# A nanobody against a cyanobacterial metal-binding protein

A tryptophan sits in a loop just past the end of a helix on the target, a metal-binding protein from Cyanobacteriota. The site around it mixes aliphatic side chains with glutamines and acidic residues. All structures and outcomes here are computed predictions, with no measured affinity behind them.

Target sequence, possibly one domain of the protein: MAQHVLIVCEACGSDKKTPGDTPGKRLMRQLQVLHQQWPRRAELDLETTGCLCVCDRPCAIAFVGTHKPSFLFGDLSPETSAEDLLIAAELYLDKADGMVPAYDLPLPLRSRRIARIPAAP

Starting nanobody (VHH): QVQLQESGGGTVQPGGSLKLSCSAAPEISVEIRNVGWFRQAPGQEREFVAGIFVRLGATYYADSVKGRFTISRDNAMNAVYLQMNSVKAEDTAVYYCAASKTPSSLGREEGYAYWGQGTQVTVSS

Computed backbone of the complex, before any changes:
């Protein structure tokens, strides 16, 4: 099992006109396609969750890693974010302390990091 | 003004191997996020062969070449390669390298902004 996970909120951004195919589910499908062909796929699990408590800022995801701070991102496009999220994941994986400076993130993600949750003691 | 350059084409026997290369002019190489190989046989529409997200290393293949062809990148050489193994007569075509500055649907020609001139691959016994 990988010690790092990218968690995607599948419930956020639900629309009465398109129930069941949420923006988060669409983002997860694109992530799965890229992840399956990604050489580093064993280093990162993809997971879904029902809610990350940022329903006003879809799509939302979290990076979580052993002994690293967790990072919450929001306002992500379900159609265009998947590649940049895996690029950001590589940065997160490669930083021993998990601290990825905003300037190092892919340009579309730089303003989309909402929170840092310090690593558990 | 060719911004991508293919090389490595030629004649190969059925069952043989050939390695194609694609390199970019320096002024566009930092902008490139995705590279794909396409091919066009006489009398046919151009079709997707293989693609790579150059930063991630994620790869994608047309069903007709899966398991026989391998796309790869050498960051030190700033080049993308197509290793063609177990070639068949049906693989005879002009092979084109194509590149995109943005994420693309793998296999969609419209997503690729830069194209090479093509290199001929002929499979004959």
């Amino acid at each position: 099992m990988a010690q790092h996970v990218l968690i995607v909120c599948e419930a956020c951004g639900s629309d009465k006109k398109t129930p069941g195919d949420t923006p988060g589910k669409r983002l997860m499908r694109q992530l799965q396609v890229l992840h399956q062909q990604w050489p580093r796929r064993a280093e990162l699990d993809l997971e879904t969750t029902g809610c990350l408590c940022v329903c006003d800022r879809p799509c939302a995801i979290a990076f979580v890693g052993t002994h690293k701070p967790s990072f919450l991102f929001g306002d992500l496009s379900p159609e265009t974010s998947a590649e940049d999220l895996l690029i950001a994941a590589e940065l997160y994986l490669d930083k021993a302390d998990g601290m990825v400076p905003a300037y190092d993130l892919p340009l579309p993600l730089r303003s989309r990091r909402i929170a840092r949750i310090p690593a558990a003691p | 003004q060719v911004q991508l350059q293919e090389s490595g084409g030629g004649t190969v026997q059925p069952g043989g191997s050939l390695k194609l290369s694609c390199s970019a002019a320096p002024e566009i190489s930092v902008e490139i996020r995705n590279v794909g190989w396409f091919r066009q046989a006489p009398g046919q529409e151009r079709e997707f062969v293989a693609g790579i997200f150059v930063r991630l290393g994620a790869t994608y293949y047309a069903d007709s070449v899966k398991g026989r062809f391998t796309i790869s990148r050498d960051n030190a050489m700033n080049a993308v390669y197509l290793q063609m193994n177990s070639v068949k007569a049906e693989d005879t075509a002009v092979y084109y390298c194509a590149a995109s500055k943005t994420p693309s649907s793998l296999g969609r020609e419209e997503g690729y902004a830069y194209w090479g001139q093509g290199t001929q691959v002929t499979v004959s016994s």

Numbering runs sequentially along each chain and follows no antibody scheme. In the starting model, the binder's Arg33 in CDR1 forms salt bridges with target Glu83 and Asp84. From CDR2, Phe53 rests on target Leu34 and Glu83, Arg55 on Ile87, and Ala58 on Gln37, while Leu56 lies against Trp38, Glu83, Leu86 and Ile87. Each candidate is made from, and compared with, the template, meaning the best design so far.

## CDR1 and the acidic pair

R33G is about as good a predicted binder as the template. Glycine gives up the salt bridges to target Glu83 and Asp84 and only grazes Glu83. Those bridges seem to add little in this pose, perhaps because pairing charges also costs them their surrounding water. The template keeps Arg33.

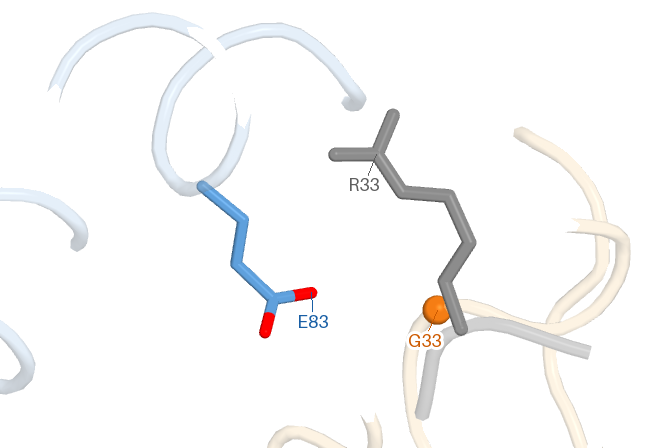
R33G beside target Glu83, with the old binder laid onto the new pose, the old side chain in gray, the new in orange and target residues in blue. The close-ups each come from a single predicted structure, whose polar contacts are dashed; the text follows the consensus of the predictions, so the two can differ.

## CDR2 and the target helices

F53R gives a poorer predicted binder. The binder's phenyl ring lies against target Leu34 and Glu83, whereas the arginine candidate has no reliable placement. Arginine could in principle pair with Glu83, but it is probably a worse cover for the nonpolar Leu34.

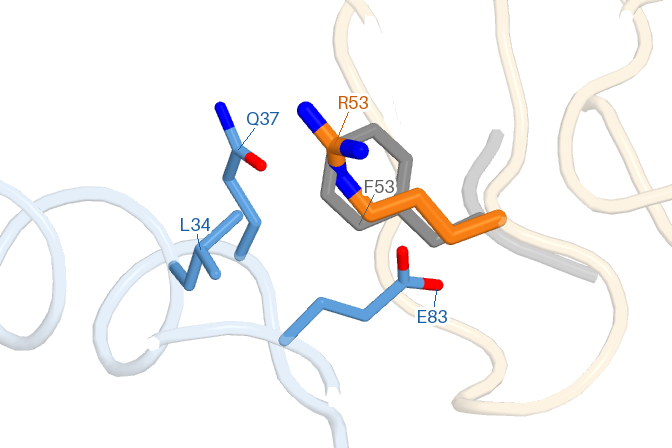
F53R with target Leu34, Gln37 and Glu83.

With A58P, the candidate is a poorer predicted binder. Binder Ala58 touches target Gln37 in the template, and with proline the pose becomes uncertain. Proline restricts the backbone and removes an amide hydrogen, so it may distort CDR2.

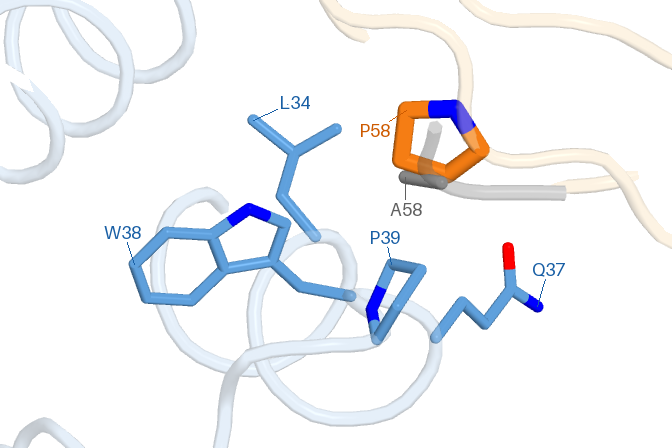
A58P with target Leu34, Gln37, Trp38 and Pro39.

The L56R candidate is a poorer predicted binder. Leucine nestles among target Trp38, Glu83, Leu86 and Ile87, and no dependable pose emerges for its replacement. A long, charged side chain likely fits badly in this mostly hydrophobic patch.

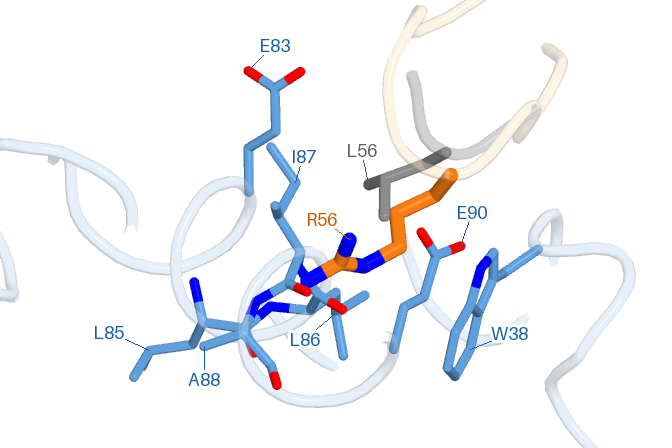
L56R laid onto the earlier pose, near target Trp38, Glu83, Leu86, Ile87 and Glu90.

F53E makes the nanobody a poorer predicted binder. The ring that meets target Leu34 and Glu83 is gone, and the complex cannot be modelled with confidence. Glutamate plausibly both loses nonpolar contact and repels Glu83.

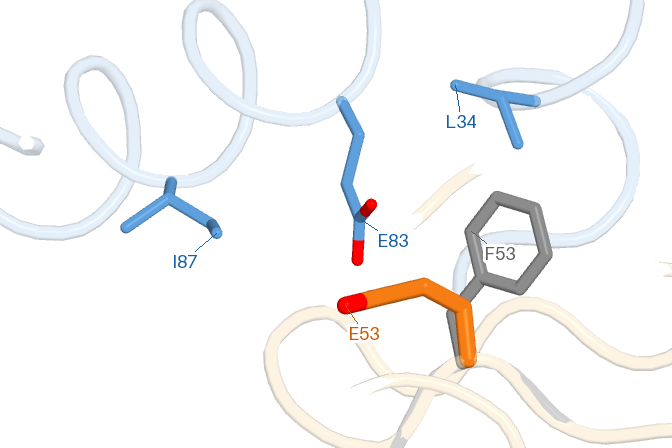
F53E laid onto the earlier pose, with target Leu34, Glu83 and Ile87.

F53D yields a poorer predicted binder, again without a trustworthy pose. Aspartate offers target Leu34 even less nonpolar surface. Since either charge does badly at binder position 53, loss of the hydrophobic ring is the simplest shared explanation. The starting design remains the template.

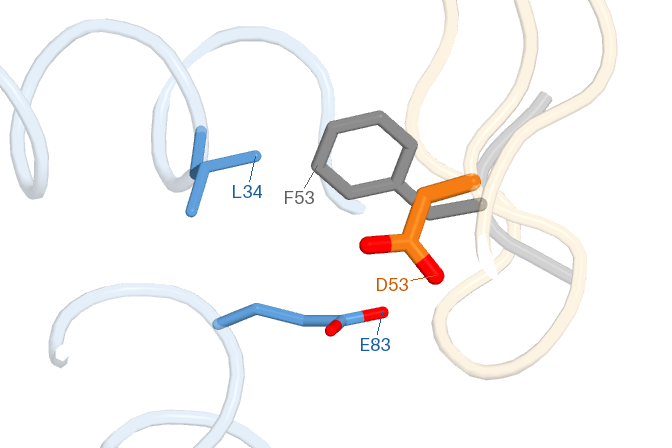
F53D with target Leu34 and Glu83.

## CDR3 and CDR2 around target Leu34

S105E produces a better predicted binder and becomes the template. The binder's serine has no consistent target contact, and the glutamate only brushes target Val33, Gln36 and Gln37, but the pose shifts. Binder Pro103 now meets target Leu34, Phe53 reaches Gln37, and the backbone of Leu106 hydrogen-bonds to Gln37. In exchange, binder Phe53 leaves Glu83 and Ala58 leaves Gln37. The gain may come from this reseating, which engages CDR3, more than from the glutamate's own contacts.

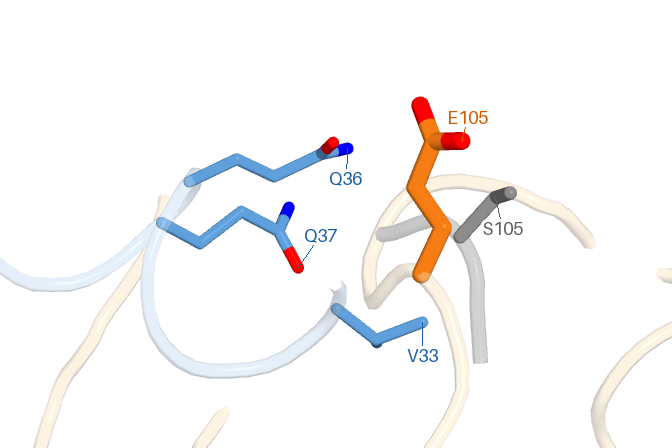
S105E with target Val33, Gln36 and Gln37, the old binder laid onto the new pose.

L56M is a poorer predicted binder. In this template, binder Leu56 sits against target Trp38, Glu83 and Leu86 and makes a backbone hydrogen bond to Glu83. Methionine leaves the pose unresolved. Hydrophobicity alone appears insufficient, and the patch may prefer leucine's branched shape to a flexible, unbranched chain.

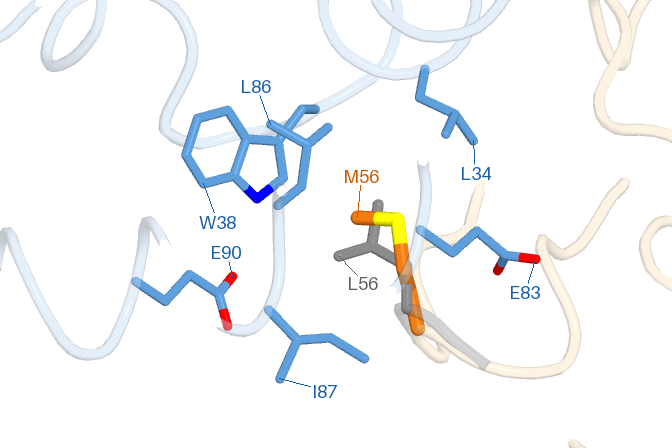
L56M among target Leu34, Trp38, Glu83, Leu86, Ile87 and Glu90.

The T102I candidate is a better predicted binder, and the mutation is carried forward. Binder Thr102 only skims target Gln30, and isoleucine has no lasting contact with the target, so the contacts do not explain the gain. An effect on the shape of CDR3 is possible.

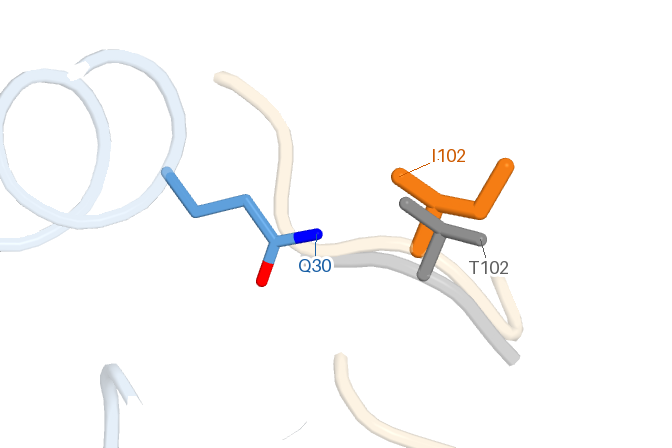
T102I with target Gln30.

L56A gives a far poorer predicted binder. The template's Leu56 now lies against target Leu34, Trp38 and Leu86, while the alanine candidate cannot be placed reliably. A methyl group is probably too small to fill the space between those side chains.

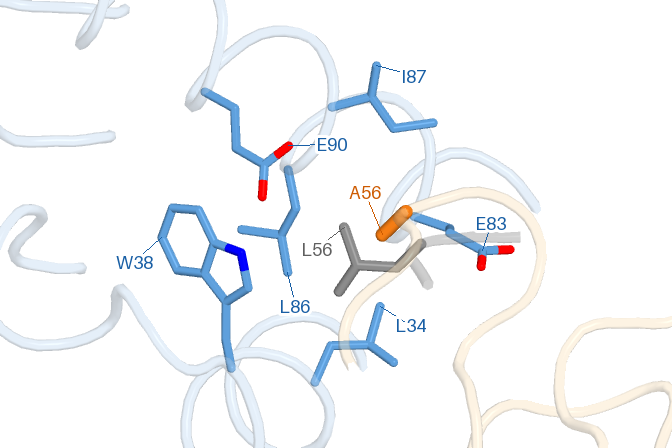
L56A among target Leu34, Trp38, Glu83, Leu86, Ile87 and Glu90.

With L56H, the nanobody is a far poorer predicted binder. Leucine's fit against target Leu34, Trp38 and Leu86 gives way to an uncertain pose. Histidine has bulk, but it is flat and polar. Taken with arginine, methionine and alanine, it suggests that this position depends on size, shape and nonpolar character together. Leu56 stays.

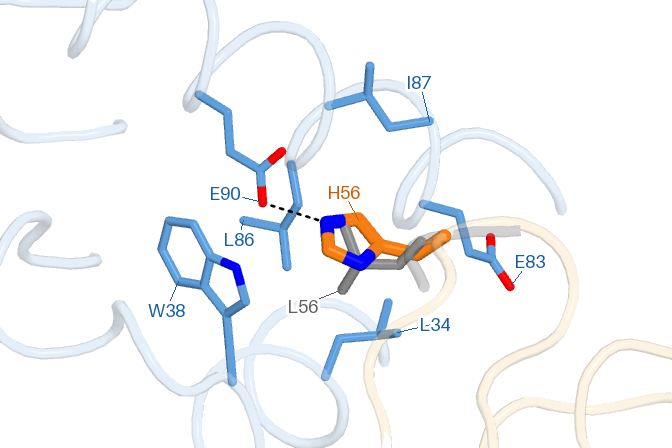
L56H among target Leu34, Trp38, Glu83, Leu86, Ile87 and Glu90.

## The binder loops around target Glu83 and Gln37

R55D makes a far poorer predicted binder. Binder Arg55, which starts out on target Ile87, by now lies along Glu83 and forms salt bridges with Glu83 and Asp84. Aspartate still touches Glu83 and makes a backbone hydrogen bond to it, but it puts a negative charge beside both carboxylates. Trading attraction for repulsion is the likely cause.

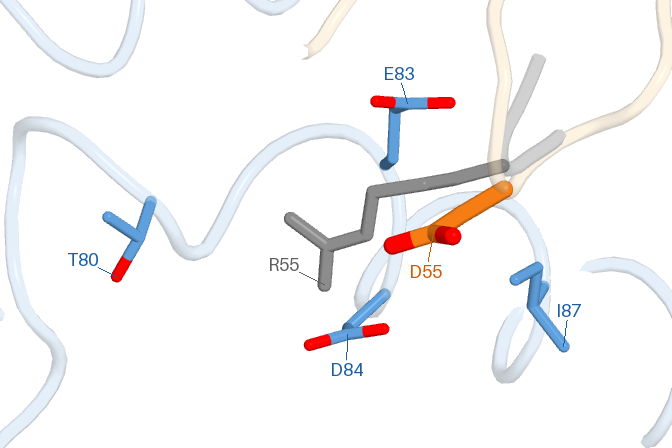
R55D with target Thr80, Glu83, Asp84 and Ile87.

P103I is a far better predicted binder and takes over as the template. The binder's proline contacts target Gln30 and Leu34. Isoleucine keeps both and extends to Val33 and Glu83, while binder Leu56 regains contact with Glu83. The larger, branched side chain seems to cover more nonpolar surface and span the two helical stretches of the site. Releasing proline's backbone constraint may also help.

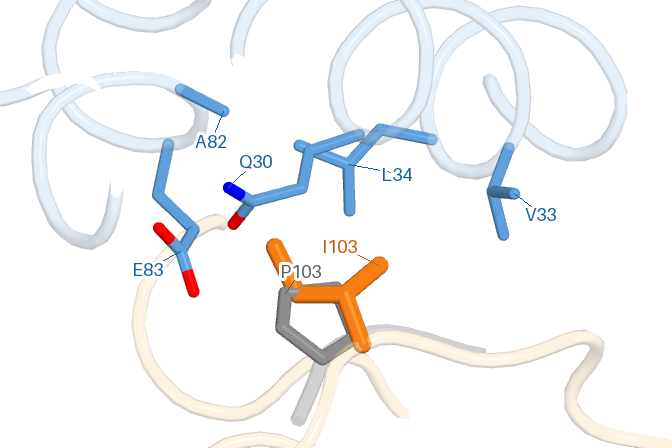
P103I with target Gln30, Val33, Leu34, Ala82 and Glu83.

The R33Q candidate is a far poorer predicted binder. In this template, binder Arg33 hydrogen-bonds to target Gln30 and the backbone of Glu79, and forms a salt bridge with Glu83. The shorter, neutral glutamine hardly reaches Glu79 and Glu83.

The change spreads to CDR2. Binder Arg55 loses its hydrogen bond to the target Thr80 backbone and its salt bridge with Glu83, binder Leu56 trades target Leu34 for Ile87, and both gain backbone hydrogen bonds to Glu83. Given that R33G makes little difference to the starting design, arginine apparently matters once the pose gives it this wider polar network, although the two replacements also differ.

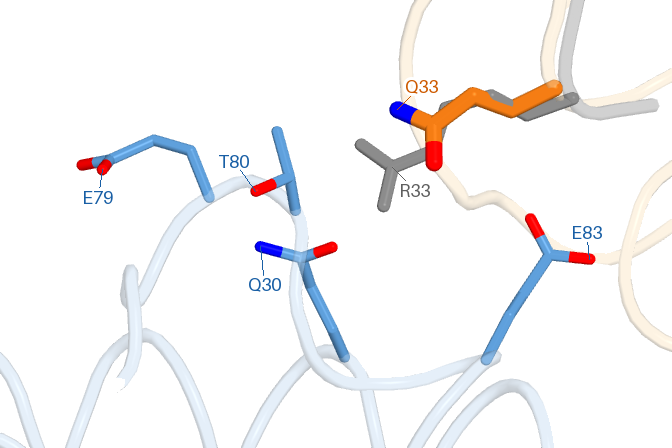
R33Q with target Gln30, Glu79, Thr80 and Glu83.

E105T results in a far poorer predicted binder. Binder Glu105 makes only glancing contact with target Val33 and Gln37, and threonine makes none that persists. Binder Leu106 picks up target Val33, but Arg33 loses its hydrogen bonds to target Gln30 and the Glu79 backbone, and Arg55 loses its bond to the Thr80 backbone. Glutamate outdoes both serine and threonine, perhaps by favoring a pose that serves other residues. Its own contacts do not show how.

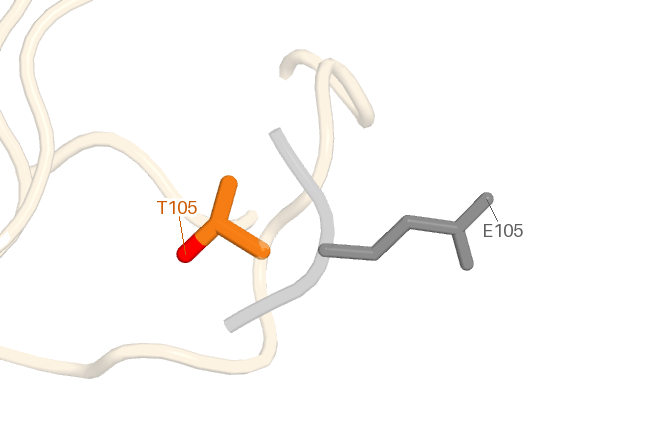
E105T, with the old binder laid onto the new pose and no target residue close enough to draw.

R55K leaves the nanobody a comparable predicted binder. Lysine still lies along target Glu83 and keeps the salt bridge with Asp84. The bridge to Glu83 and the hydrogen bond to the Thr80 backbone disappear, as does binder Leu56's contact with Glu83. Set beside R55D, this suggests that positive charge matters more here than arginine's exact geometry. The template keeps Arg55.

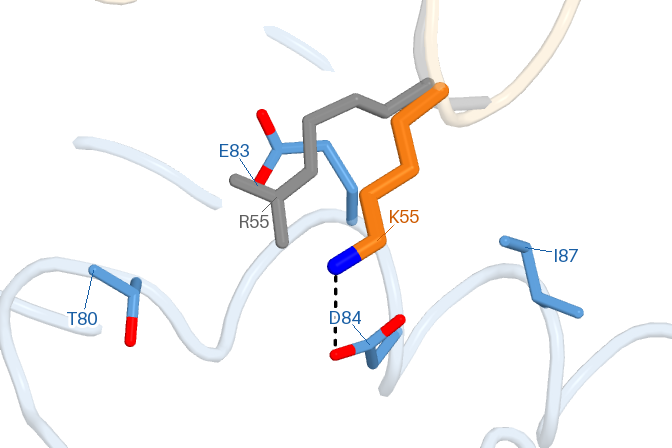
R55K with target Thr80, Glu83, Asp84 and Ile87.

## The whole interface

The best design carries T102I/P103I/S105E. It is a far better predicted binder than the starting nanobody, and its interface is modelled with confidence.

Final sequence: QVQLQESGGGTVQPGGSLKLSCSAAPEISVEIRNVGWFRQAPGQEREFVAGIFVRLGATYYADSVKGRFTISRDNAMNAVYLQMNSVKAEDTAVYYCAASKIISELGREEGYAYWGQGTQVTVSS

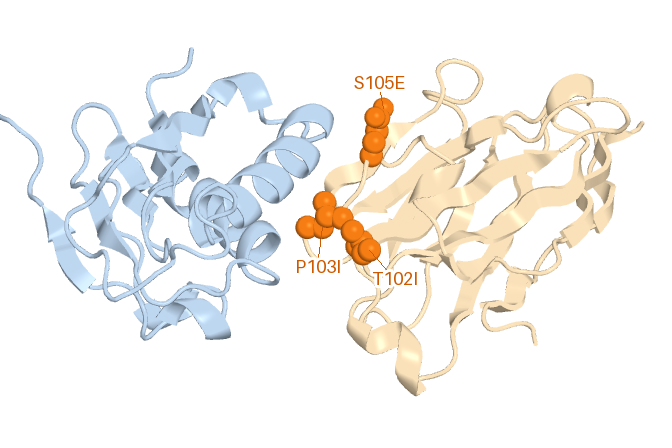
The final complex, with the target in pale blue, the binder in pale orange and the side chains of T102I/P103I/S105E as orange spheres.

The predictions favor a binder that covers target Leu34 with well-fitted hydrophobic side chains. Binder Phe53 supplies a ring against Leu34 and Gln37, Leu56 a branched chain against Leu34, Glu83 and Leu86, and Ile103 another across Gln30, Val33, Leu34 and Glu83. Binder Tyr60 and Leu106 also meet target Gln37, though neither is tested by mutation.

Beside this core, the predictions favor positive charge facing target Glu83 and Asp84: arginine at binder position 33, where it also reaches target Gln30 and the Glu79 backbone, and arginine or lysine at 55. They also prefer Ile102 and Glu105 in CDR3, whose benefit seems indirect.

The binder changes they disfavor are a charge in place of Phe53, an acid at 55, proline at 58, and a smaller, polar or more flexible residue at 56. With CDR3 engaged, they also weigh strongly against glutamine at 33 and threonine at 105.